Q: The target is rat transcription initiation factor IIA subunit 2: MAYQLYRNTTLGNSLQESLDELIQSQQITPQLALQVLLQFDKAINSALAQRVRNRVNFRGSLNTYRFCDNVWTFVLNDVEFREVTELIKVDKVKIVACDGKNTGSNTTE

The starting binder is: QSPSSRTMEVELEFRDGVASLKARIVGDGDREVRGDRAVVYVYDKKNGEEEPLAAILLQRELLRERQ

Structure prediction before any mutation:
């Protein structure tokens, strides 16, 4: 599920543009290009898993939050992701989580 | 209700094929939100709110049934 995160990066966009050019010049098929993209997803996720160590931390300015029907919705602005030695900044993150009375009540019992 | 502009700290942990979320709202009495069913949408200014740049899906088996 996290594979999609990296296709819209500079690296992922460059790969897709290269594959599109090869398809247009009939050097590869669209099916082969898809296989390359799937392998790219696997490779990048494996490399990042080693660097992130199963944990991702981020923080931001809490714009709003809402709790409705056992679902928390959070909207954060100016978010910083901290990975090992670098900060990655994004403009906005929205979190939808299920924690309400079901999780709280069941977990604490 | 929390006012805007408070800091929220979030930890996503992936362990044993299971993802979990732990979030803490700083400045609101150290409220802690925990869940094993969460979706994190990431946006930039170019796309606005309608098209997220990425989505991180945290699910435990069949967390989101036909609810």
């Amino acid at each position: 599920m996290a594979y999609q995160l990296y296709r819209n990066t500079t690296l992922g966009n460059s790969l897709q543009e290269s594959l599109d050019e090869l398809i247009q010049s009939q050097q590869i098929t669209p099916q082969l290009a898809l296989q390359v993209l799937l392998q790219f997803d696997k490779a990048i996720n494996s490399a990042l898993a080693q660097r992130v160590r199963n944990r991702v931390n981020f923080r931001g300015s809490l714009n709003t939050y809402r709790f409705c029907d056992n679902v928390w919705t959070f909207v954060l602005n100016d978010v910083e992701f901290r990975e090992v030695t670098e900060l990655i900044k994004v403009d906005k993150v929205k979190i939808v989580a299920c924690d309400g009375k079901n999780t709280g009540s069941n977990t604490t019992e | 209700q929390s006012p805007s502009s408070r800091t929220m700290e979030v930890e996503l942990e992936f362990r044993d094929g299971v993802a979990s979320l732990k979030a803490r709202i700083v400045g609101d009495g150290d409220r802690e939100v925990r869940g094993d069913r969460a979706v994190v949408y990431v946006y930039d200014k170019k796309n606005g709110e309608e098209e997220p740049l990425a989505a991180i899906l945290l699910q435990r088996e069949l967390l989101r049934e036909r609810q």

A: All structures and binding effects here are model predictions, and experiments might show something different.

Q: The first mutant combines Gly35Ala and Asp36Ser in the binder's third strand, where both residues only graze target Cys98. How does it fare?

A: Predicted binding is improved, making this the running best. The pose shifts, Ala35 rests against target Asp99, and Ser36 hydrogen-bonds to it. Replacing an acid near Asp99 with a hydroxyl plausibly helps, though neither change is tested alone.

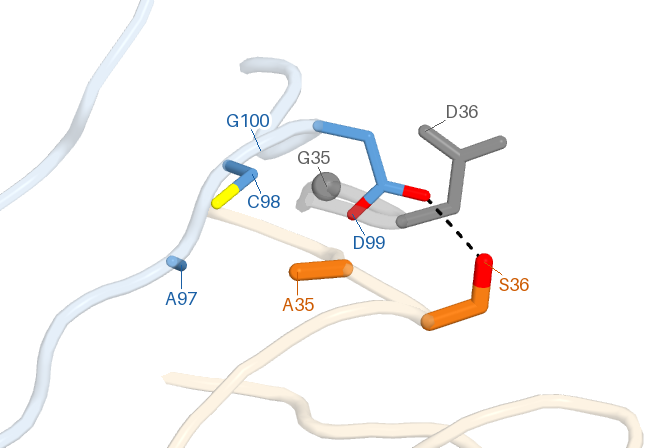
Gly35Ala and Asp36Ser near target Cys98 and Asp99, with old side chains gray, new ones orange and target residues blue. Throughout, dashed lines are the polar contacts of just the one model drawn; some don't hold up in repeat predictions, and the text doesn't count them.

Q: What about Arg6Trp with Thr7Gln, in the first strand? Arg6 touches target Leu62 and pairs with its backbone, while Thr7 lies against target Arg59.

A: This probably ranks worse, so neither is kept. Trp6 retains the Leu62 contacts and Gln7 hydrogen-bonds to target Ser61, but the binder shifts and loses packing against target Arg55 and Asp91. The larger side chains may fit less comfortably.

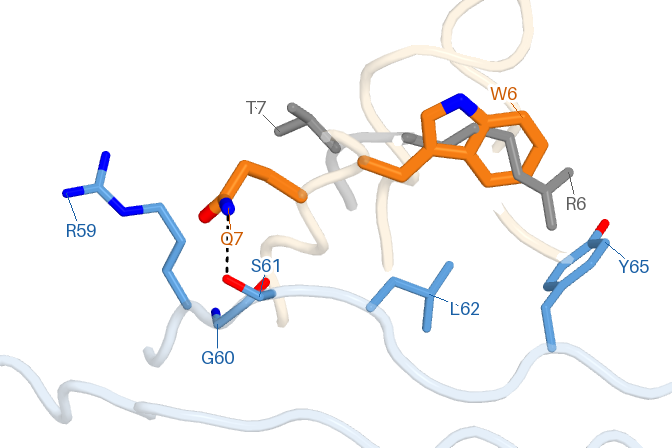
Arg6Trp and Thr7Gln beside target Arg59, Ser61 and Leu62.

Q: And Glu11Asn with Leu63His? First-strand Glu11 forms a salt bridge with target Arg55 and touches target Asn57; Leu63, in the binder's helix, has no lasting target contact.

A: Predicted binding is reduced, and the running best stays. Asn11 hydrogen-bonds to Asn57 without the salt bridge, while His63 finds no steady partner. The cost could lie at the interface or within the helix.

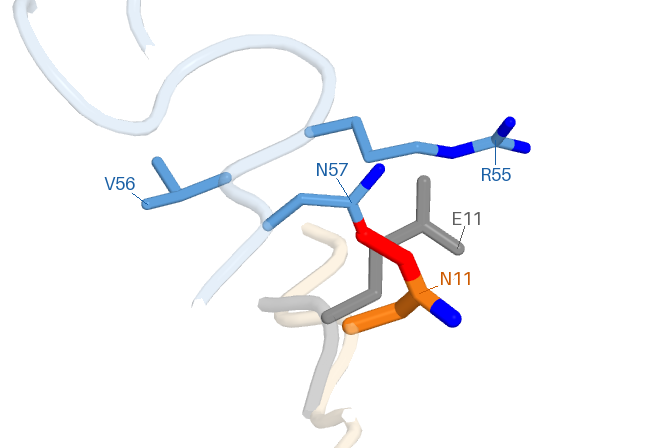
Glu11Asn beside target Arg55, Val56 and Asn57.

Q: Suppose that same partner of target Arg55 is shortened, with Glu11Asp alone?

A: Predicted binding is about unchanged, so Glu11 stays. Asp11 also trades the salt bridge for a hydrogen bond to target Asn57, suggesting the bridge is dispensable.

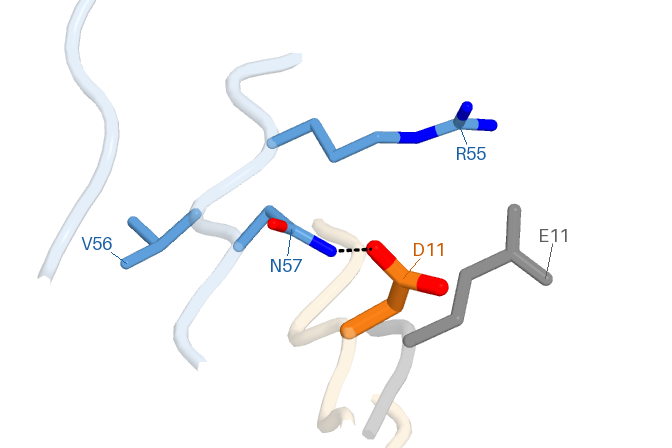
Glu11Asp beside target Arg55, Val56 and Asn57.

Q: Nearby, binder Glu13 only brushes target Asn54 and Arg55. What does Glu13Gln do?

A: It ranks about level and is not adopted. Gln13 settles against Arg55 as binder Glu11 loses its packing there, perhaps an even exchange.

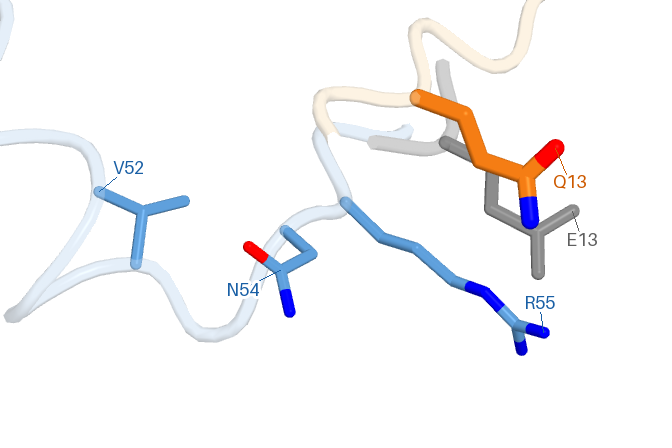
Glu13Gln with target Val52, Asn54 and Arg55.

Q: Glu49, in the binder's fourth strand, forms a salt bridge with target Lys92. What happens with Glu49Arg?

A: The change is expected to enhance affinity and joins the running best. Arg49 itself only skims target Thr10, but the pose shifts: binder Ala35 meets target Ala97, binder Ser36 pairs with the backbone of target Cys98, and binder Val39 reaches target Leu5. Other contacts loosen, yet this reseating may account for the gain.

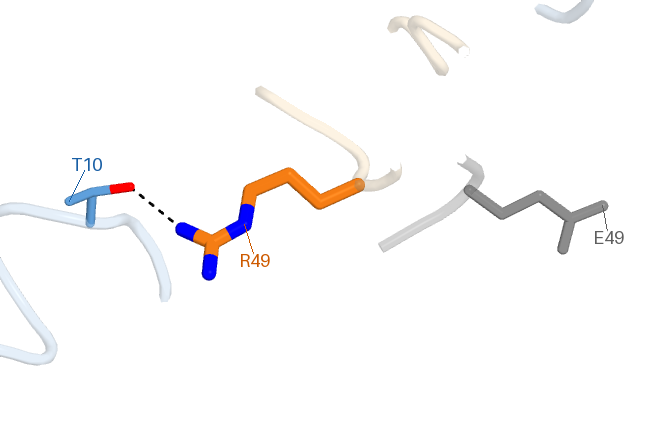
Glu49Arg near target Thr10, with the old binder laid onto the new pose.

Q: How about Val33Met, where the third-strand valine leans on target Phe74?

A: The ranking hardly moves, and Val33 stays. The longer methionine reaches target Trp72 as well as Phe74, but packing lost elsewhere, including against target Leu62, may offset that.

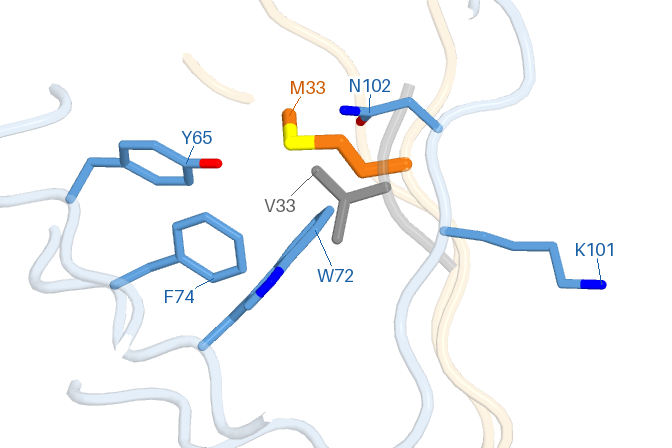
Val33Met among target Tyr65, Trp72 and Phe74.

Q: Binder Arg6 now lies against target Leu62 and Tyr65. What if Arg6Gly removes its side chain?

A: Predicted binding is essentially unchanged, and Arg6 is retained. Gly6 keeps the backbone hydrogen bond to Leu62, while binder Ser2 takes up contact with Tyr65. The backbone seems to matter more here than the side chain.

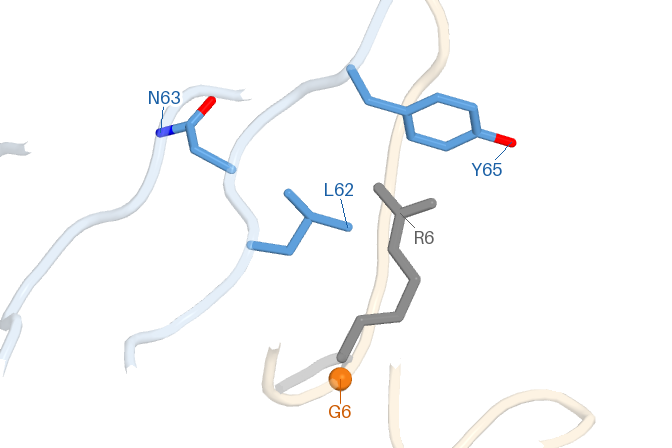
Arg6Gly beside target Leu62, Asn63 and Tyr65.

Q: Take Gln1Asn with Val39Glu. Binder Gln1 has no stable target contact; third-strand Val39 touches target Leu5 and pairs with the backbone of target Val96.

A: The mutant ranks about the same and is set aside. Asn1 remains unengaged. Glu39 preserves both contacts and hydrogen-bonds to target Tyr3, which may compensate for placing a charge beside a leucine.

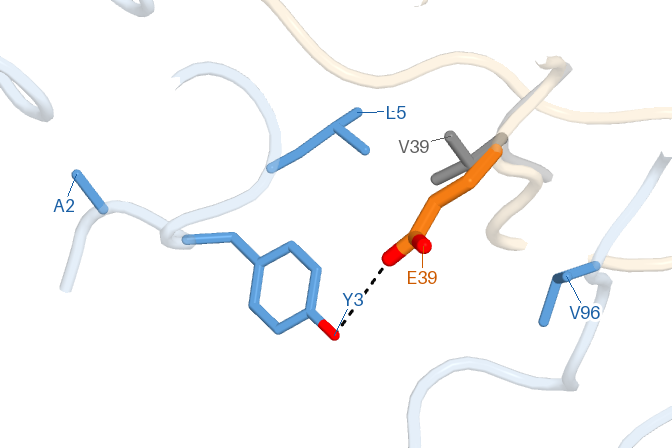
Val39Glu with target Tyr3, Leu5 and Val96.

Q: What of Glu9Asn with Ala35Val? First-strand Glu9 grazes target Phe58 and Arg59, and Ala35 sits against target Ala97 and Cys98.

A: Predicted binding is greatly reduced, so both are dropped. Asn9 remains marginal, while Val35 touches only Ala97. The pose shifts, and binder Leu12 comes away from Phe58. A branched side chain may crowd position 35, but the paired change leaves that uncertain.

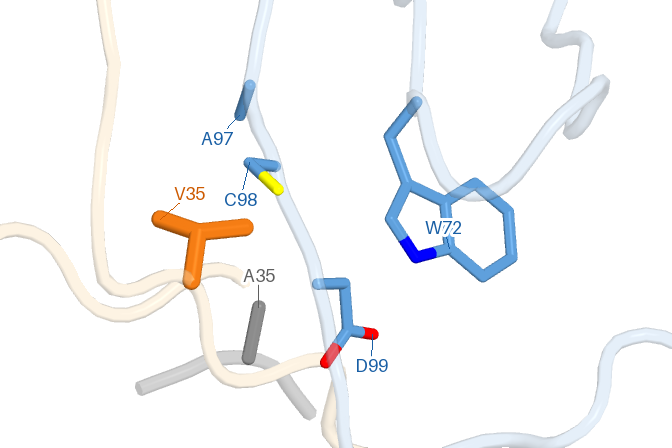
Ala35Val near target Trp72, Ala97 and Cys98.

Q: First-strand Met8 nestles against target Leu62, Phe74 and Leu76, and pairs with the backbone of target Gly60. How does Met8Trp compare?

A: It ranks roughly equal, leaving Met8 in place. Trp8 keeps all those partners, so this hydrophobic patch apparently accepts extra bulk without rewarding it.

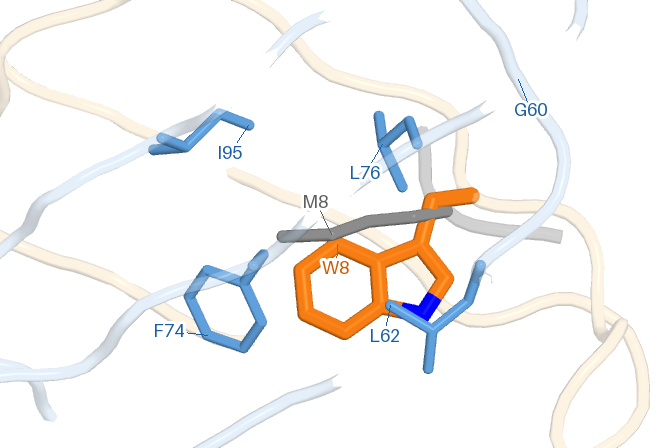
Met8Trp among target Leu62, Phe74 and Leu76.

Q: And Arg37Tyr with Tyr41Ile? These third-strand residues pair with the backbones of target Cys98 and Lys94, respectively, and Tyr41 also lies against target Leu5 and Lys94.

A: Together they are expected to reduce affinity sharply, and neither is kept. Both backbone pairings survive and Tyr37 meets target Tyr3, but Ile41 lacks the tyrosine's packing and the pose shifts. Losing that broad ring may be costly, although Tyr37 could also be responsible.

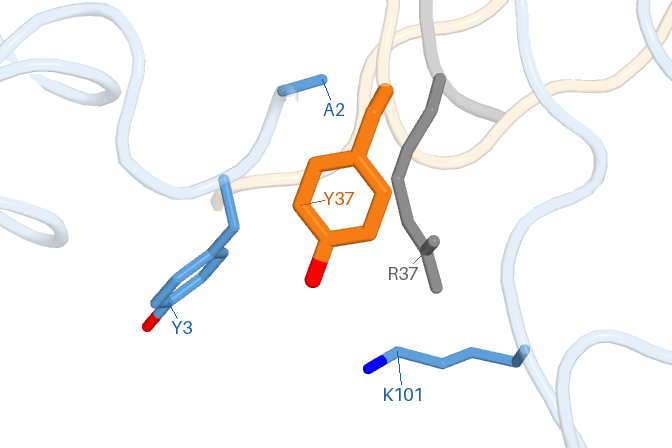
Arg37Tyr near target Ala2, Tyr3 and Lys101, with the old binder laid onto the new pose.

Q: What happens when Glu11Asn comes with Lys45Pro? Glu11 still contacts target Arg55 and Asn57, and Lys45, in a binder loop, just brushes target Asp91.

A: Predicted binding is slightly improved, and both enter the running best. Asn11 only grazes target Val56 and Asn57, Pro45 has no steady contact, and binder Glu50 gains a salt bridge to target Lys94. Proline might stiffen the loop helpfully. Asn11 also appears in the worse-ranked Leu63His mutant, so the accompanying change or the background probably matters.

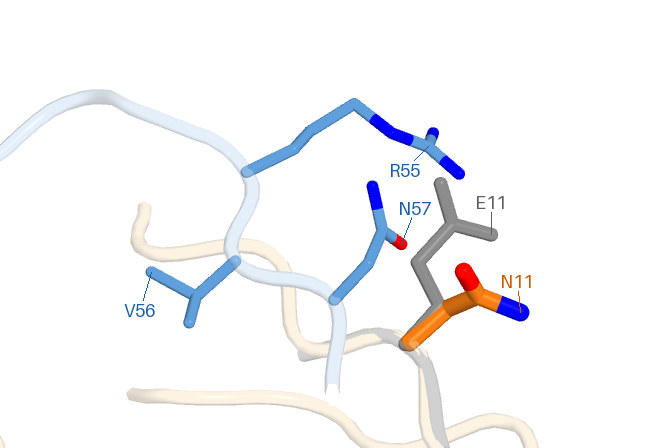
Glu11Asn with target Arg55, Val56 and Asn57.

Q: Consider Phe14Gln with Val33Ile. First-strand Phe14 covers target Val52, Arg53 and Val56, while Val33 touches target Phe74.

A: There is little predicted difference, and the running best holds. Gln14 retains Val52 and a backbone pairing with target Asn54, and Ile33 still meets Phe74. Those surviving contacts may be enough.

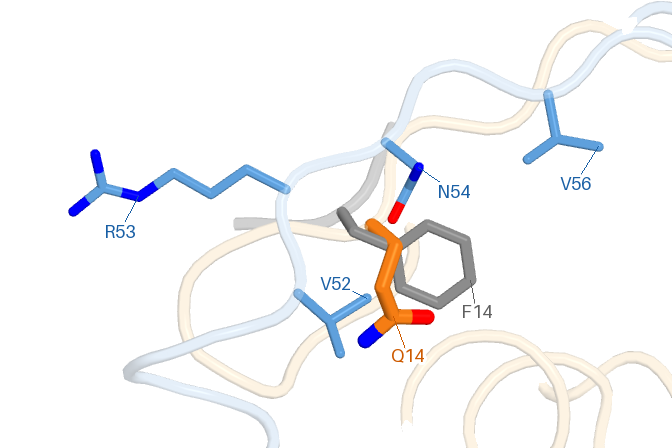
Phe14Gln beside target Val52, Arg53, Asn54 and Val56.

Q: How about Glu13Asp with Val39Glu? Glu13 now rests on target Arg55, and Val39 on target Met1 and Leu5.

A: Predicted binding is probably reduced, so neither is adopted. Asp13 keeps Arg55, while Glu39 keeps Leu5, loses Met1 and again hydrogen-bonds to target Tyr3. Binder Tyr41 slips off Leu5 and binder Glu51 loses a hydrogen bond to target Thr10, which may contribute. Since Glu39 is tolerated alongside Gln1Asn, it cannot simply take the blame.

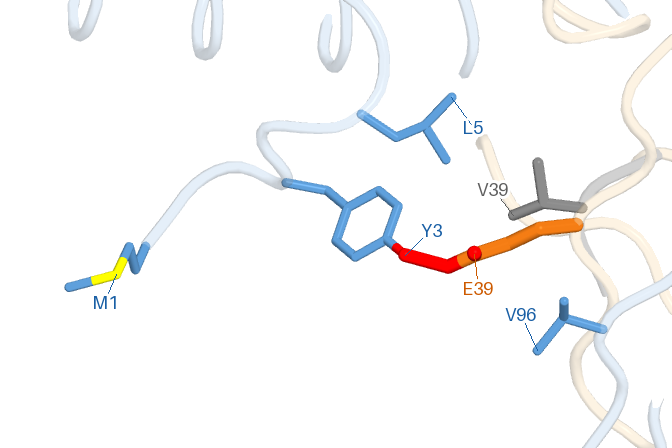
Val39Glu among target Met1, Tyr3, Leu5 and Val96.

Q: Which design ranks best overall?

A: The one carrying Glu11Asn, Gly35Ala, Asp36Ser, Lys45Pro and Glu49Arg. It ranks far better than the start, with moderate confidence in its predicted interface.

Its sequence is: QSPSSRTMEVNLEFRDGVASLKARIVGDGDREVRASRAVVYVYDPKNGREEPLAAILLQRELLRERQ

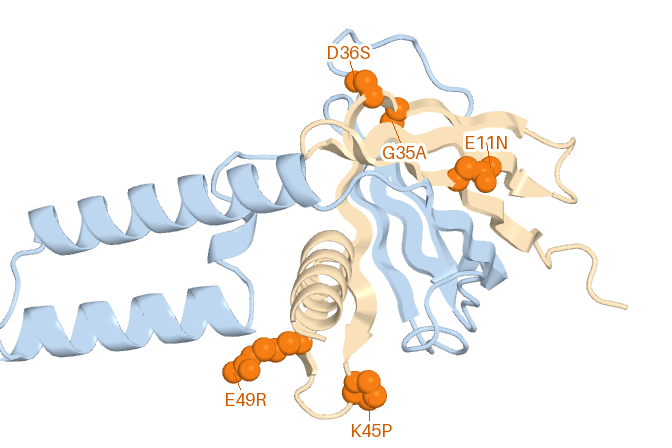
The whole final complex, with the target pale blue, the binder pale orange and side chains that differ from the start as orange spheres.

Q: So what does this target want from a binder?

A: The predictions favor backbone pairing along two target strands. Binder positions 6, 8, 10, 12 and 14 follow the target from Leu62 to Asn54, while positions 36, 37, 39, 41 and 43 follow it from Cys98 to Lys92.

Hydrophobic side chains fill the space between: binder Met8 and Val33 meet target Phe74, and binder Val10, Leu12 and Val40 meet target Phe58. Extra bulk at 8 or 33 brings no predicted gain. The binder's helix adds nonpolar contacts, such as Leu58 against target Leu48 and Val52.

The favored designs combine a small alanine at 35 with a neutral hydrogen-bonding serine at 36, near target Asp99. They keep tyrosine at 41 and have arginine rather than glutamate at 49. Asn11 with Pro45 adds a little, and a salt bridge from position 11 appears optional.

The predictions argue most strongly against Glu9Asn with Ala35Val and Arg37Tyr with Tyr41Ile, both of which alter the third strand and shift the pose. They also disfavor Glu11Asn with Leu63His and, less certainly, Arg6Trp with Thr7Gln and Glu13Asp with Val39Glu.